# Nanobody against a Bacillaceae SRPBCC family protein

The target is an SRPBCC family protein from Bacillaceae; the chain used here may be one domain of it.

Target sequence: MATLIVTDEIIIHAPLSKVWDVLIKSKYIREWDDLPDDFPEEVLDVGSEIIWDFPDGSFSKNTVVKAEEGKEMQIALYVSNWEVTPKLGEIIYSFEILMHGDGTRLRLRHGDFSLLSNGEDYQEASAKFSAIAKRKIKQLAENR

Starting nanobody, numbered sequentially along the chain rather than by an antibody scheme: EVQLVESGGGLVQAGGSLRLSCVASGITDGLKMMAWYRQPPGNERDWVATIRPFILVYADSVKGRFTVSRDNAKNTLYLQMNSLEPEDTATYYCWDGRSKIWGQGTLVTVSS

Computed backbone of the complex, before any changes:
Amino acid sequence: MATLIVTDEIIIHAPLSKVWDVLIKSKYIREWDDLPDDFPEEVLDVGSEIIWDFPDGSFSKNTVVKAEEGKEMQIALYVSNWEVTPKLGEIIYSFEILMHGDGTRLRLRHGDFSLLSNGEDYQEASAKFSAIAKRKIKQLAENR
Amino acid sequence: EVQLVESGGGLVQAGGSLRLSCVASGITDGLKMMAWYRQPPGNERDWVATIRPFILVYADSVKGRFTVSRDNAKNTLYLQMNSLEPEDTATYYCWDGRSKIWGQGTLVTVSS
């Protein structure tokens, strides 16, 4: 069975608690990801929804489906105009953190994009963005 | 006061290539959710591609021929268009998802 999963990781010289804050607080997420200007929540938790409305009437929705403090956050992707729609929660962006000495290891795992008709495009884009996002998360967590 | 300015349009022969630019001003924290749309003469604006942190999605009609990229240091979104066809003739617009502002558009004409 073919899969299209992106994995990446980076060592961050900051405590787990600081890296966790960078992952869940909207003020940091605006730096390493994107949020609508009027997004109302300061801290994301399970059930938080990030919704983008497009001019053609379609939308995308990122839902936090897992947020285990100091361990892992998972965000489910839904796009209203997908030709083939995977089961709810089958397209996941996962951010896992683990202790690494006095610092933190951040692991990213995204997919499985093979469930989408254009999954290879998603895989390529996710890999490129993950390389950038992990460094921005590191910079924010290390207070740089 | 976000402003978007597209450039790079022009006349090109079928099979040719063009790269469009969308320079954003009034954005202080980098380019985020952005999209390209196009309006063929006499028709409605059609979606071309969307770029956001973990997602880059293309309309089926341009898949494999068009590539979106961005340079946050220059606040610029790009559309690389290869293997152009006469059906790609349109005014191309960029759109910012945060401010919901459109650019003025840049005309691309593809001749046989």

When this page says that binding gets stronger or weaker, it reports a computed prediction; the structures are computed too, and nothing here has been measured.

## 1. P53->K

The first candidate carries one mutation in CDR2, P53->K. In the starting design, which is the first template, the binder's P53 packs against D33 and F129 of the target. Proline is compact and uncharged, while lysine is long and positive.

Variant P53->K is predicted to behave as a binder equivalent to the template, so the template stays as it is.

The new K53 still packs on the target's D33 and F129, and its side chain adds an H-bond to the backbone of W32. Nearby, the binder's K32 gains a salt bridge with the target's D34 but loses its H-bond to the backbone of D33. The binder's R52 loses its H-bond to S60, and V57 no longer packs on Y122. The likely reading is that these gains and losses roughly cancel.

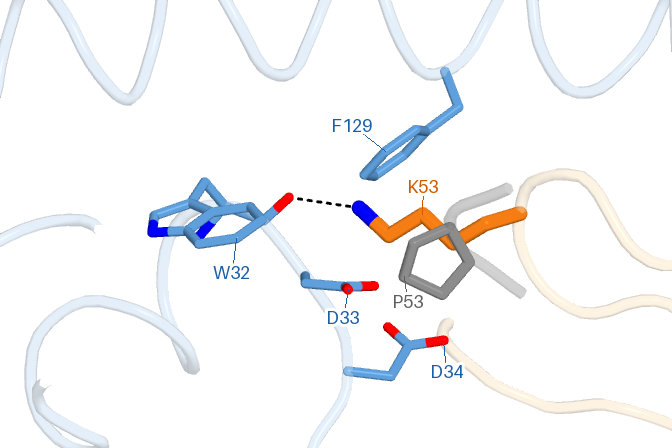
Close-up of P53->K, with the old side chain in gray, the new one in orange and the target's W32, D33, D34 and F129 in blue. Each close-up shows one of several predicted models, with close polar atoms joined by dashes; the discussion ignores those that don't recur across predictions.

## 2. R52->L with I55->K

This candidate has two mutations in CDR2, R52->L and I55->K. In the template, the binder's R52 makes an H-bond to the target's S60, and I55 packs on L77 and Y122.

What the pair does to binding is weaken it, according to the prediction. The template is kept.

The model does not settle on a reliable placement for either new side chain, so there are no new contacts to interpret. One plausible factor is that a charged lysine replaces a greasy isoleucine beside the target's L77. The two mutations were made together, however, and the loss cannot be assigned to either one.

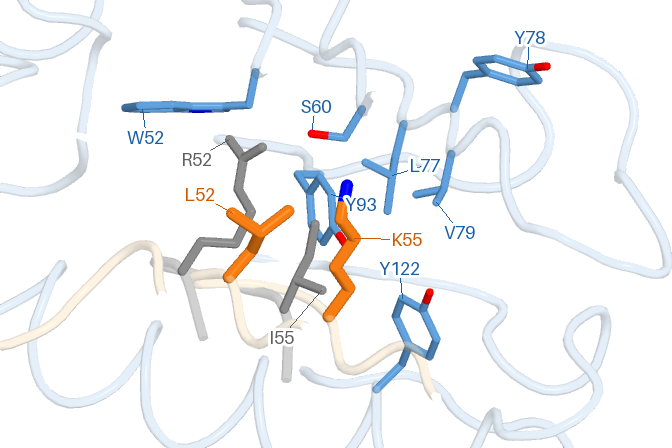
Close-up of R52->L and I55->K with the target's W52, S60, L77, Y78, V79, Y93 and Y122.

## 3. V57->I

The mutation is V57->I, also in CDR2. The template's V57 packs on the target's Y122. Isoleucine is slightly larger than valine and just as nonpolar.

The V57->I variant has been scored against the template, and its predicted binding is judged equivalent. The template does not change.

I57 packs on the same target residue, Y122, and no other contact changes. This fits a conservative swap: the extra bulk seems neither to help nor to hurt.

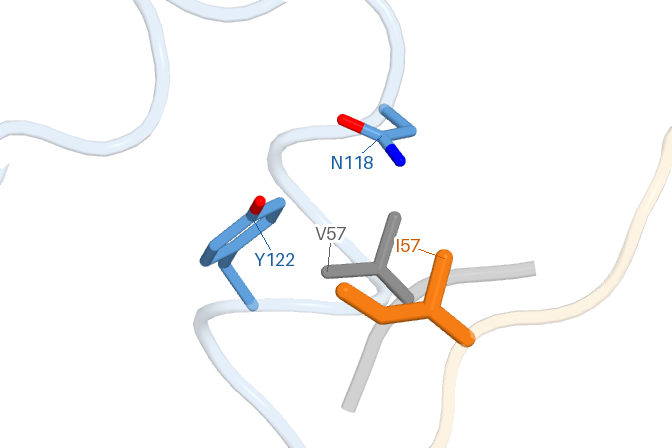
Close-up of V57->I with the target's N118 and Y122.

## 4. M33->K

This candidate moves to CDR1 with M33->K. The template's M33 makes a backbone H-bond to the target's D34, and its side chain packs on W52 and F54. The mutation replaces a long nonpolar side chain with a long positive one.

The M33->K variant should bind the target far more tightly than the template, by prediction. It becomes the new template, so K33 is carried forward.

The direct contacts do not grow. K33 only grazes the target's D34 and W52, and the whole binder shifts in its pose. The binder's W47 now packs on F54 and P55, and K32 makes an H-bond to the backbone of E31. In exchange, K32 stops packing on D34, Y37 leaves P55, and R52 loses its H-bond to S60. A likely reason for the gain is charge: this part of the target is rich in acidic residues, among them D33 and D34, and a lysine suits such surroundings.

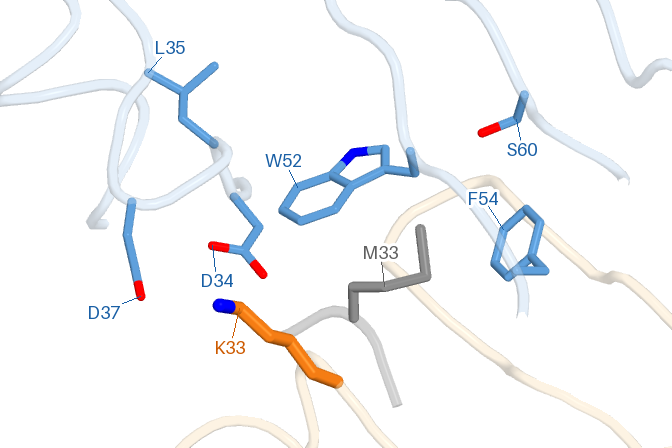
Close-up of M33->K with the target's D34, L35, D37, W52, F54 and S60.

## 5. P53->R

Position 53 changes again, now in the K33 template, with P53->R. The binder's P53 still packs on the target's D33 and F129.

The predicted outcome of P53->R is a gain in binding to the target. R53 joins K33 in the new template.

R53 keeps the packing on D33 and F129, and adds a salt bridge with D33 and an H-bond to Y93. The binder's L31 also comes to pack on W32, F129 and I132 of the target. The binder's K32 loses its H-bond to the backbone of E31, while F54 loses its packing on D33 and its backbone H-bond to Y93. The new salt bridge may contribute, though lysine at this position changed little in the earlier template, so positive charge alone is not a full explanation.

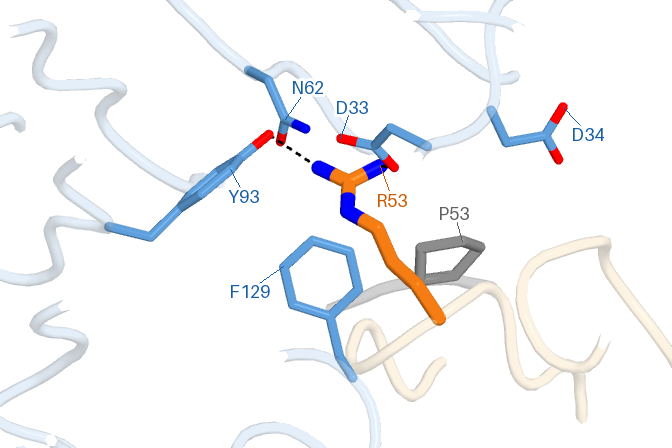
Close-up of P53->R with the target's D33, D34, N62, Y93 and F129.

## 6. D29->Q with L56->V

Two mutations come together here: D29->Q in CDR1 and L56->V in CDR2. The template's D29 makes only a marginal contact with the target's K136. Its L56 does more, packing on D121 and Y122 and making a backbone H-bond to Y122.

Variant D29->Q with L56->V is predicted to behave as a badly compromised binder. The template stays.

Q29 has no lasting contact with the target. V56 keeps the backbone H-bond to Y122 but loses the side-chain packing on D121 and Y122. The binder's Y58 gains an H-bond to D121, while L31 loses its contacts with W32, F129 and I132. Valine's smaller side chain is a likely factor, but this candidate alone cannot separate it from the change at D29.

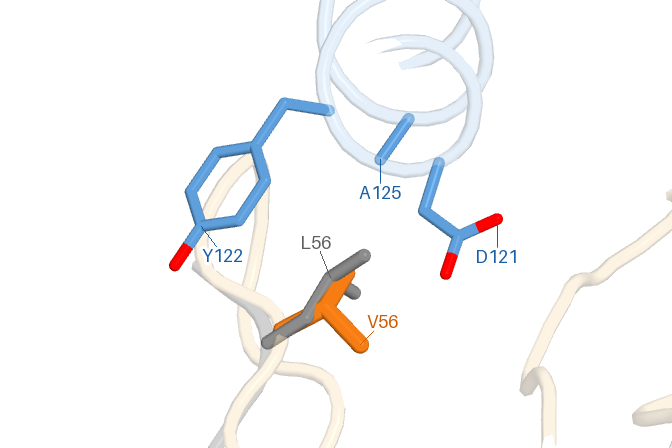
Close-up of L56->V, one of this candidate's two mutations, with the target's D121, Y122 and A125.

## 7. L56->V

This candidate tests L56->V by itself in the same template. As before, the binder's L56 packs on the target's D121 and Y122 and holds a backbone H-bond to Y122.

What L56->V does to binding is weaken it, and strongly, in the prediction. The template is unchanged.

V56 again keeps only the backbone H-bond. The binder's Y58 gains an H-bond to D121, I55 packs on S60, and L31 loses W32, F129 and I132. Since this single mutation is enough for a large predicted loss, D29->Q is not needed to explain the previous result. The likely cause is size: valine is too small to replace leucine's packing.

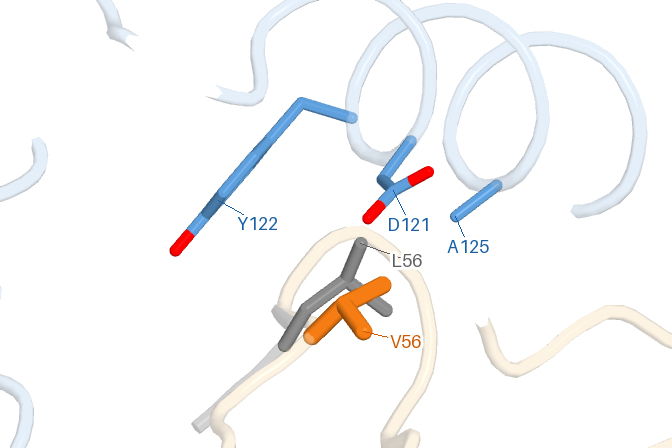
Close-up of L56->V on its own with the target's D121, Y122 and A125.

## 8. R53->Y

The mutation is R53->Y. In the template, the binder's R53 packs on the target's D33 and F129, forms a salt bridge with D33 and makes an H-bond to Y93.

The R53->Y variant has been scored against the template, and its predicted binding is judged better. Y53 replaces R53 in the template, alongside K33.

Y53 still packs on D33 and F129, but the salt bridge and the H-bond are gone. The binder's L31 also loses W32, F129 and I132, and the only listed gain is I55 packing on S60. These contacts do not explain the improvement. They do suggest that the salt bridge with D33 is dispensable.

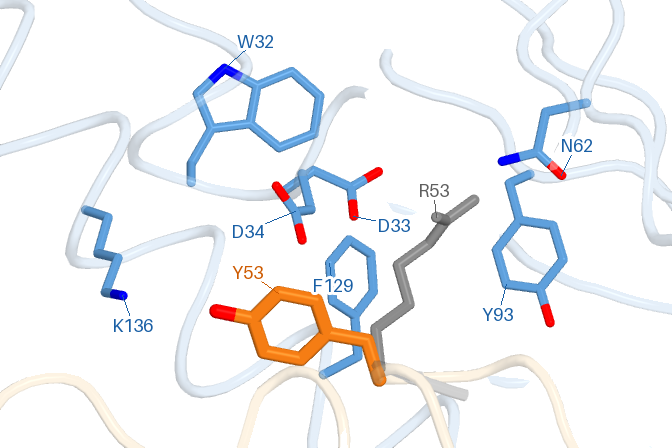
Close-up of R53->Y with the target's W32, D33, D34, N62, Y93, F129 and K136.

## 9. I55->S

This candidate carries I55->S. The template's I55 packs on S60 and L77 of the target. Serine is smaller and polar.

The I55->S variant should bind the target much less tightly than the template, by prediction. The template keeps I55.

S55 hardly reaches S60 or L77. The binder's D60 gains an H-bond to N81, but K32 loses its H-bond to the backbone of D33, and K63 no longer packs on E83. The probable reason is that serine offers too little nonpolar surface to the target's L77.

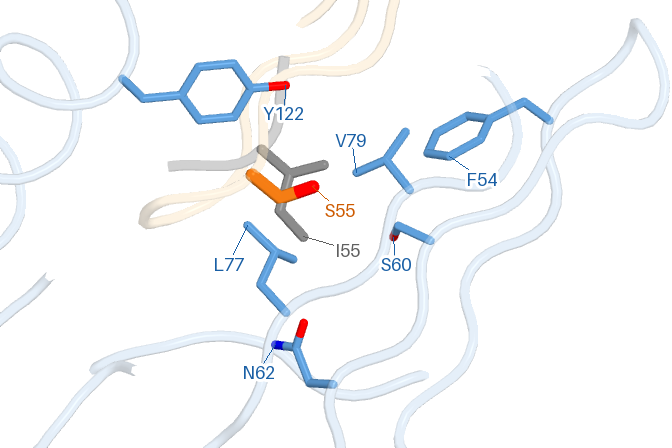
Close-up of I55->S with the target's F54, S60, N62, L77, V79 and Y122.

## 10. L56->F with Y58->W

Two CDR2 mutations are paired, L56->F and Y58->W, and both bring larger side chains. The template's L56 packs on the target's D121 and Y122 with a backbone H-bond to Y122, while Y58 makes a backbone H-bond to N81.

The predicted outcome of the pair is a large loss of binding to the target. The template stays.

Locally, little seems lost. F56 packs on D121, Y122 and also A125, and both backbone H-bonds survive. The binder's Y53 makes an H-bond to the backbone of D33 and packs on D34, and F54 packs on A125. Elsewhere, K32 loses its H-bonds to the backbones of R30 and D33, and K63 leaves E83. The added bulk may disturb the fit, but the contacts do not prove it, and the two mutations are not separated.

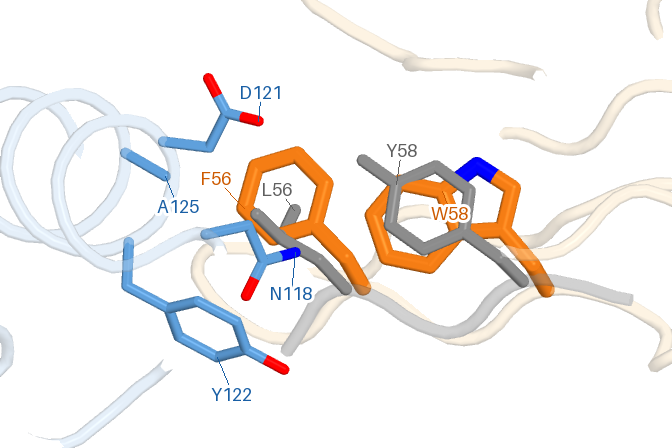
Close-up of L56->F and Y58->W with the target's N118, D121, Y122 and A125.

## 11. Y53->H

The mutation is Y53->H. The template's Y53 packs on D33 and F129 of the target.

Variant Y53->H is predicted to behave as a binder equivalent to the template, which therefore keeps Y53.

H53 packs on the same two target residues, and the binder's L56 additionally packs on A125. Both side chains are aromatic, which probably explains why one can stand in for the other.

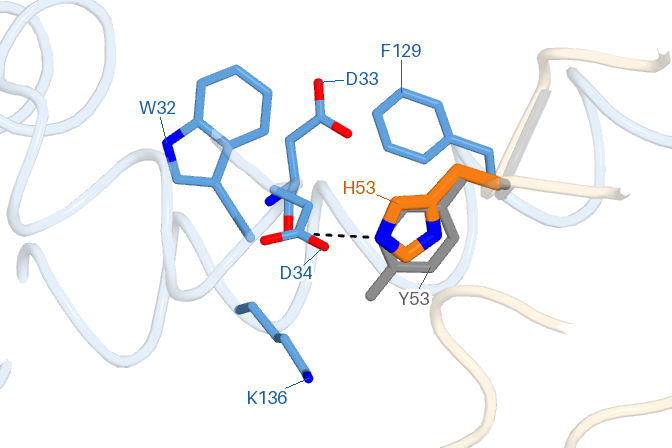
Close-up of Y53->H with the target's W32, D33, D34, F129 and K136.

## 12. R52->V with Y58->L

This candidate combines R52->V and Y58->L. In the template, the binder's R52 packs on the target's W52, its earlier H-bond to S60 having already gone. The binder's Y58 makes a backbone H-bond to N81.

What the pair does to binding is strengthen it, in the prediction. Both mutations enter the template, which now carries K33, V52, Y53 and L58.

V52 still packs on the target's W52, and L58 keeps the backbone H-bond to N81. The binder's L56 also packs on A125, while D29 comes close to the target's E31, a pairing of like charges. A nonpolar valine plausibly suits the aromatic W52, but the gain belongs to the pair and cannot be divided.

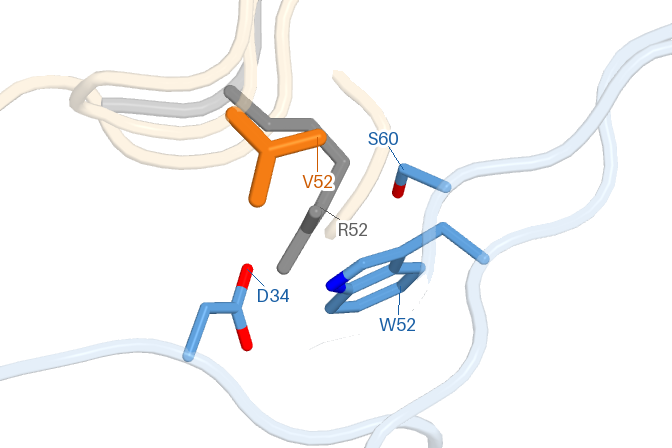
Close-up of R52->V, one of this candidate's two mutations, with the target's D34, W52 and S60.

## 13. K33->Y

The mutation is K33->Y. The template's K33 packs on the target's W52 and lies close to the acidic stretch.

The K33->Y variant has been scored against the template, and its predicted binding is judged much worse. K33 stays.

Y33 also packs on W52, so that contact is not what is missing. The binder's D29 loses its backbone H-bond to K136 and moves away from E31. The likely reason is the lost positive charge, which agrees with the large predicted gain when lysine first replaced methionine here.

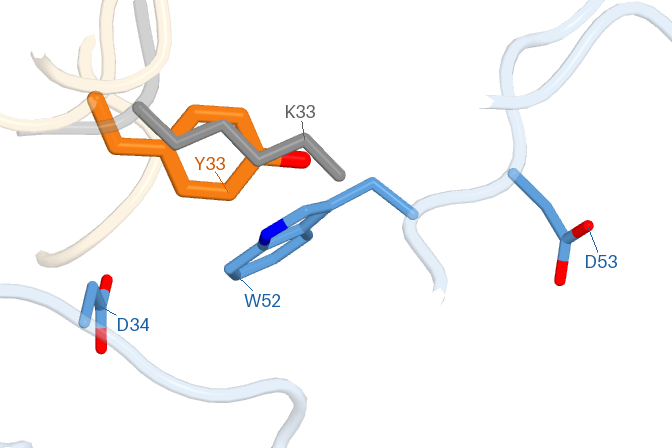
Close-up of K33->Y with the target's D34, W52 and D53.

## 14. K32->N with A59->R

Two mutations are made together, K32->N in CDR1 and A59->R in CDR2. The template's K32 makes H-bonds to the backbones of R30, E31 and D33 in the target and packs on D34. A59 barely meets D56.

The K32->N with A59->R variant should bind the target much less tightly than the template, by prediction. The template is kept.

Neither N32 nor R59 holds a stable contact with the target, and the pose shifts. The binder's A35 now packs on F54 and Y37 on P55, while W47 leaves F54. D29 loses its backbone H-bond to K136 and sits near D34 instead of E31, still facing like charge. Asparagine is shorter than lysine and uncharged, which probably costs contacts with the acidic stretch, though the share due to A59->R is unknown.

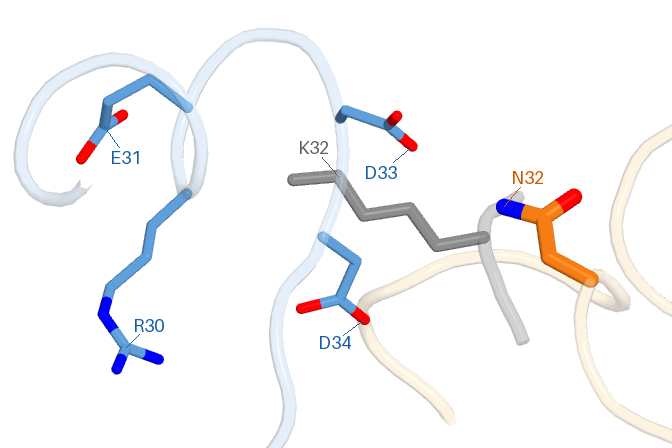
Close-up of K32->N, one of this candidate's two mutations, with the target's R30, E31, D33 and D34.

## 15. I55->G

Position 55 changes again, with I55->G. The template's I55 packs on the target's S60 and L77.

The predicted outcome of I55->G is a large loss of binding to the target. I55 remains in the template.

G55 makes only faint contact with Y122 and A125, and the pose shifts. The binder's A35 packs on F54, and Y37 packs on P55 and makes an H-bond to D56. K32 loses its H-bond to the backbone of R30, and D29 loses its backbone H-bond to K136 and its closeness to E31. Glycine has no side chain to fill isoleucine's place, which is the likely reason.

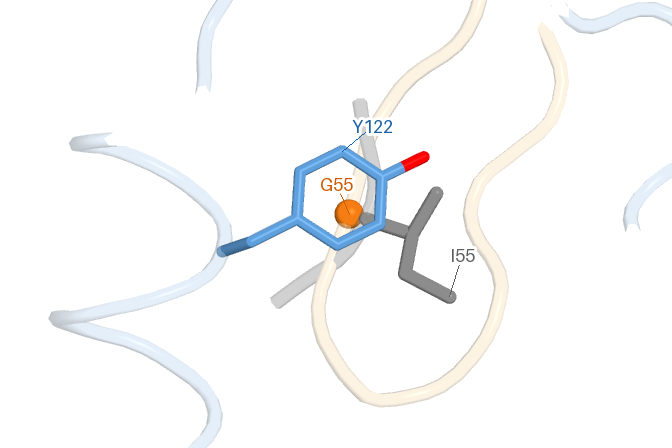
Close-up of I55->G with the target's Y122, the old binder laid onto the new pose.

## 16. Y53->G with F54->Y

This candidate pairs two neighbors in CDR2, Y53->G and F54->Y. The template's Y53 packs on the target's D33 and F129, and F54 packs on L77, Y93, S126 and F129.

Variant Y53->G with F54->Y is predicted to behave as an improved binder. Both mutations are taken into the template.

G53 merely brushes D33 and F129. Y54 keeps all of F54's packing, adds H110 and makes an H-bond to N62. The binder's L31 packs on W32, F129 and I132, while D29 loses its backbone H-bond to K136 and its closeness to E31. Tyrosine keeps the aromatic ring and adds a polar group, a likely advantage here, but the two mutations were not tested apart.

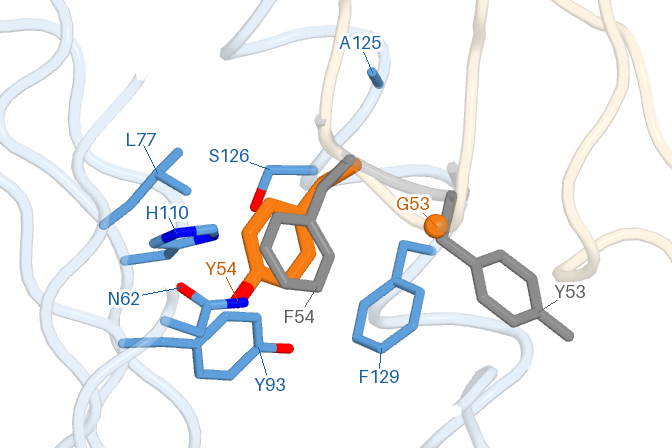
Close-up of Y53->G and F54->Y with the target's N62, L77, Y93, H110, A125, S126 and F129.

## The best design

The last template is the overall best. It differs from the starting nanobody by M33->K, R52->V, P53->G, F54->Y and Y58->L, and its predicted binding is far stronger than the start's.

Final nanobody: EVQLVESGGGLVQAGGSLRLSCVASGITDGLKKMAWYRQPPGNERDWVATIVGYILVLADSVKGRFTVSRDNAKNTLYLQMNSLEPEDTATYYCWDGRSKIWGQGTLVTVSS

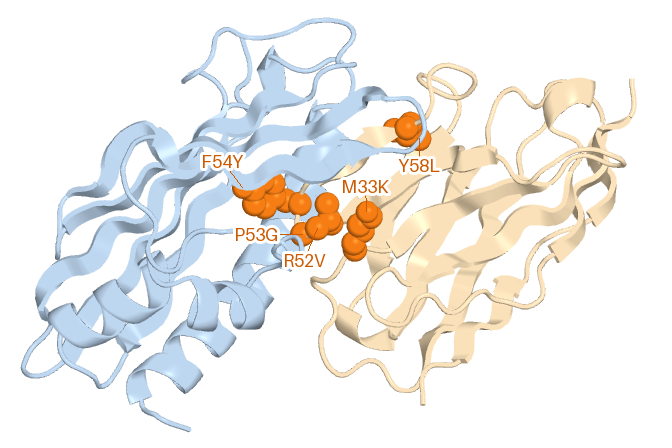
The whole final complex, with the target in pale blue, the binder in pale orange and the side chains that differ from the start as orange spheres.

## What this target wants from a binder

The predictions favor positive charge in CDR1, facing the target's acidic stretch around E31, D33 and D34. At position 33, lysine is favored over both methionine and tyrosine, each by a large margin. Lysine at 32 also looks valuable, but its only replacement came together with A59->R.

In CDR2, the predictions favor a well-sized nonpolar side chain at 55 and 56. Isoleucine at 55 packs on S60 and L77; serine and glycine each fail there alone, and lysine fails in a pair. Leucine at 56 packs on D121, Y122 and A125. Valine alone is too small, and phenylalanine did badly alongside Y58->W.

At 54, an aromatic residue serves the pocket lined by L77, Y93, H110 and F129, and tyrosine may add value through N62. Position 53 is tolerant: several quite different side chains are accepted there, so it is a poor place to look for one essential contact. Position 57 takes valine or isoleucine equally well. Valine at 52 and leucine at 58 are favored as a pair, with their separate shares unknown.

What the predictions advise against is trimming or adding polarity at 55, shrinking 56, and giving up the lysine at 33.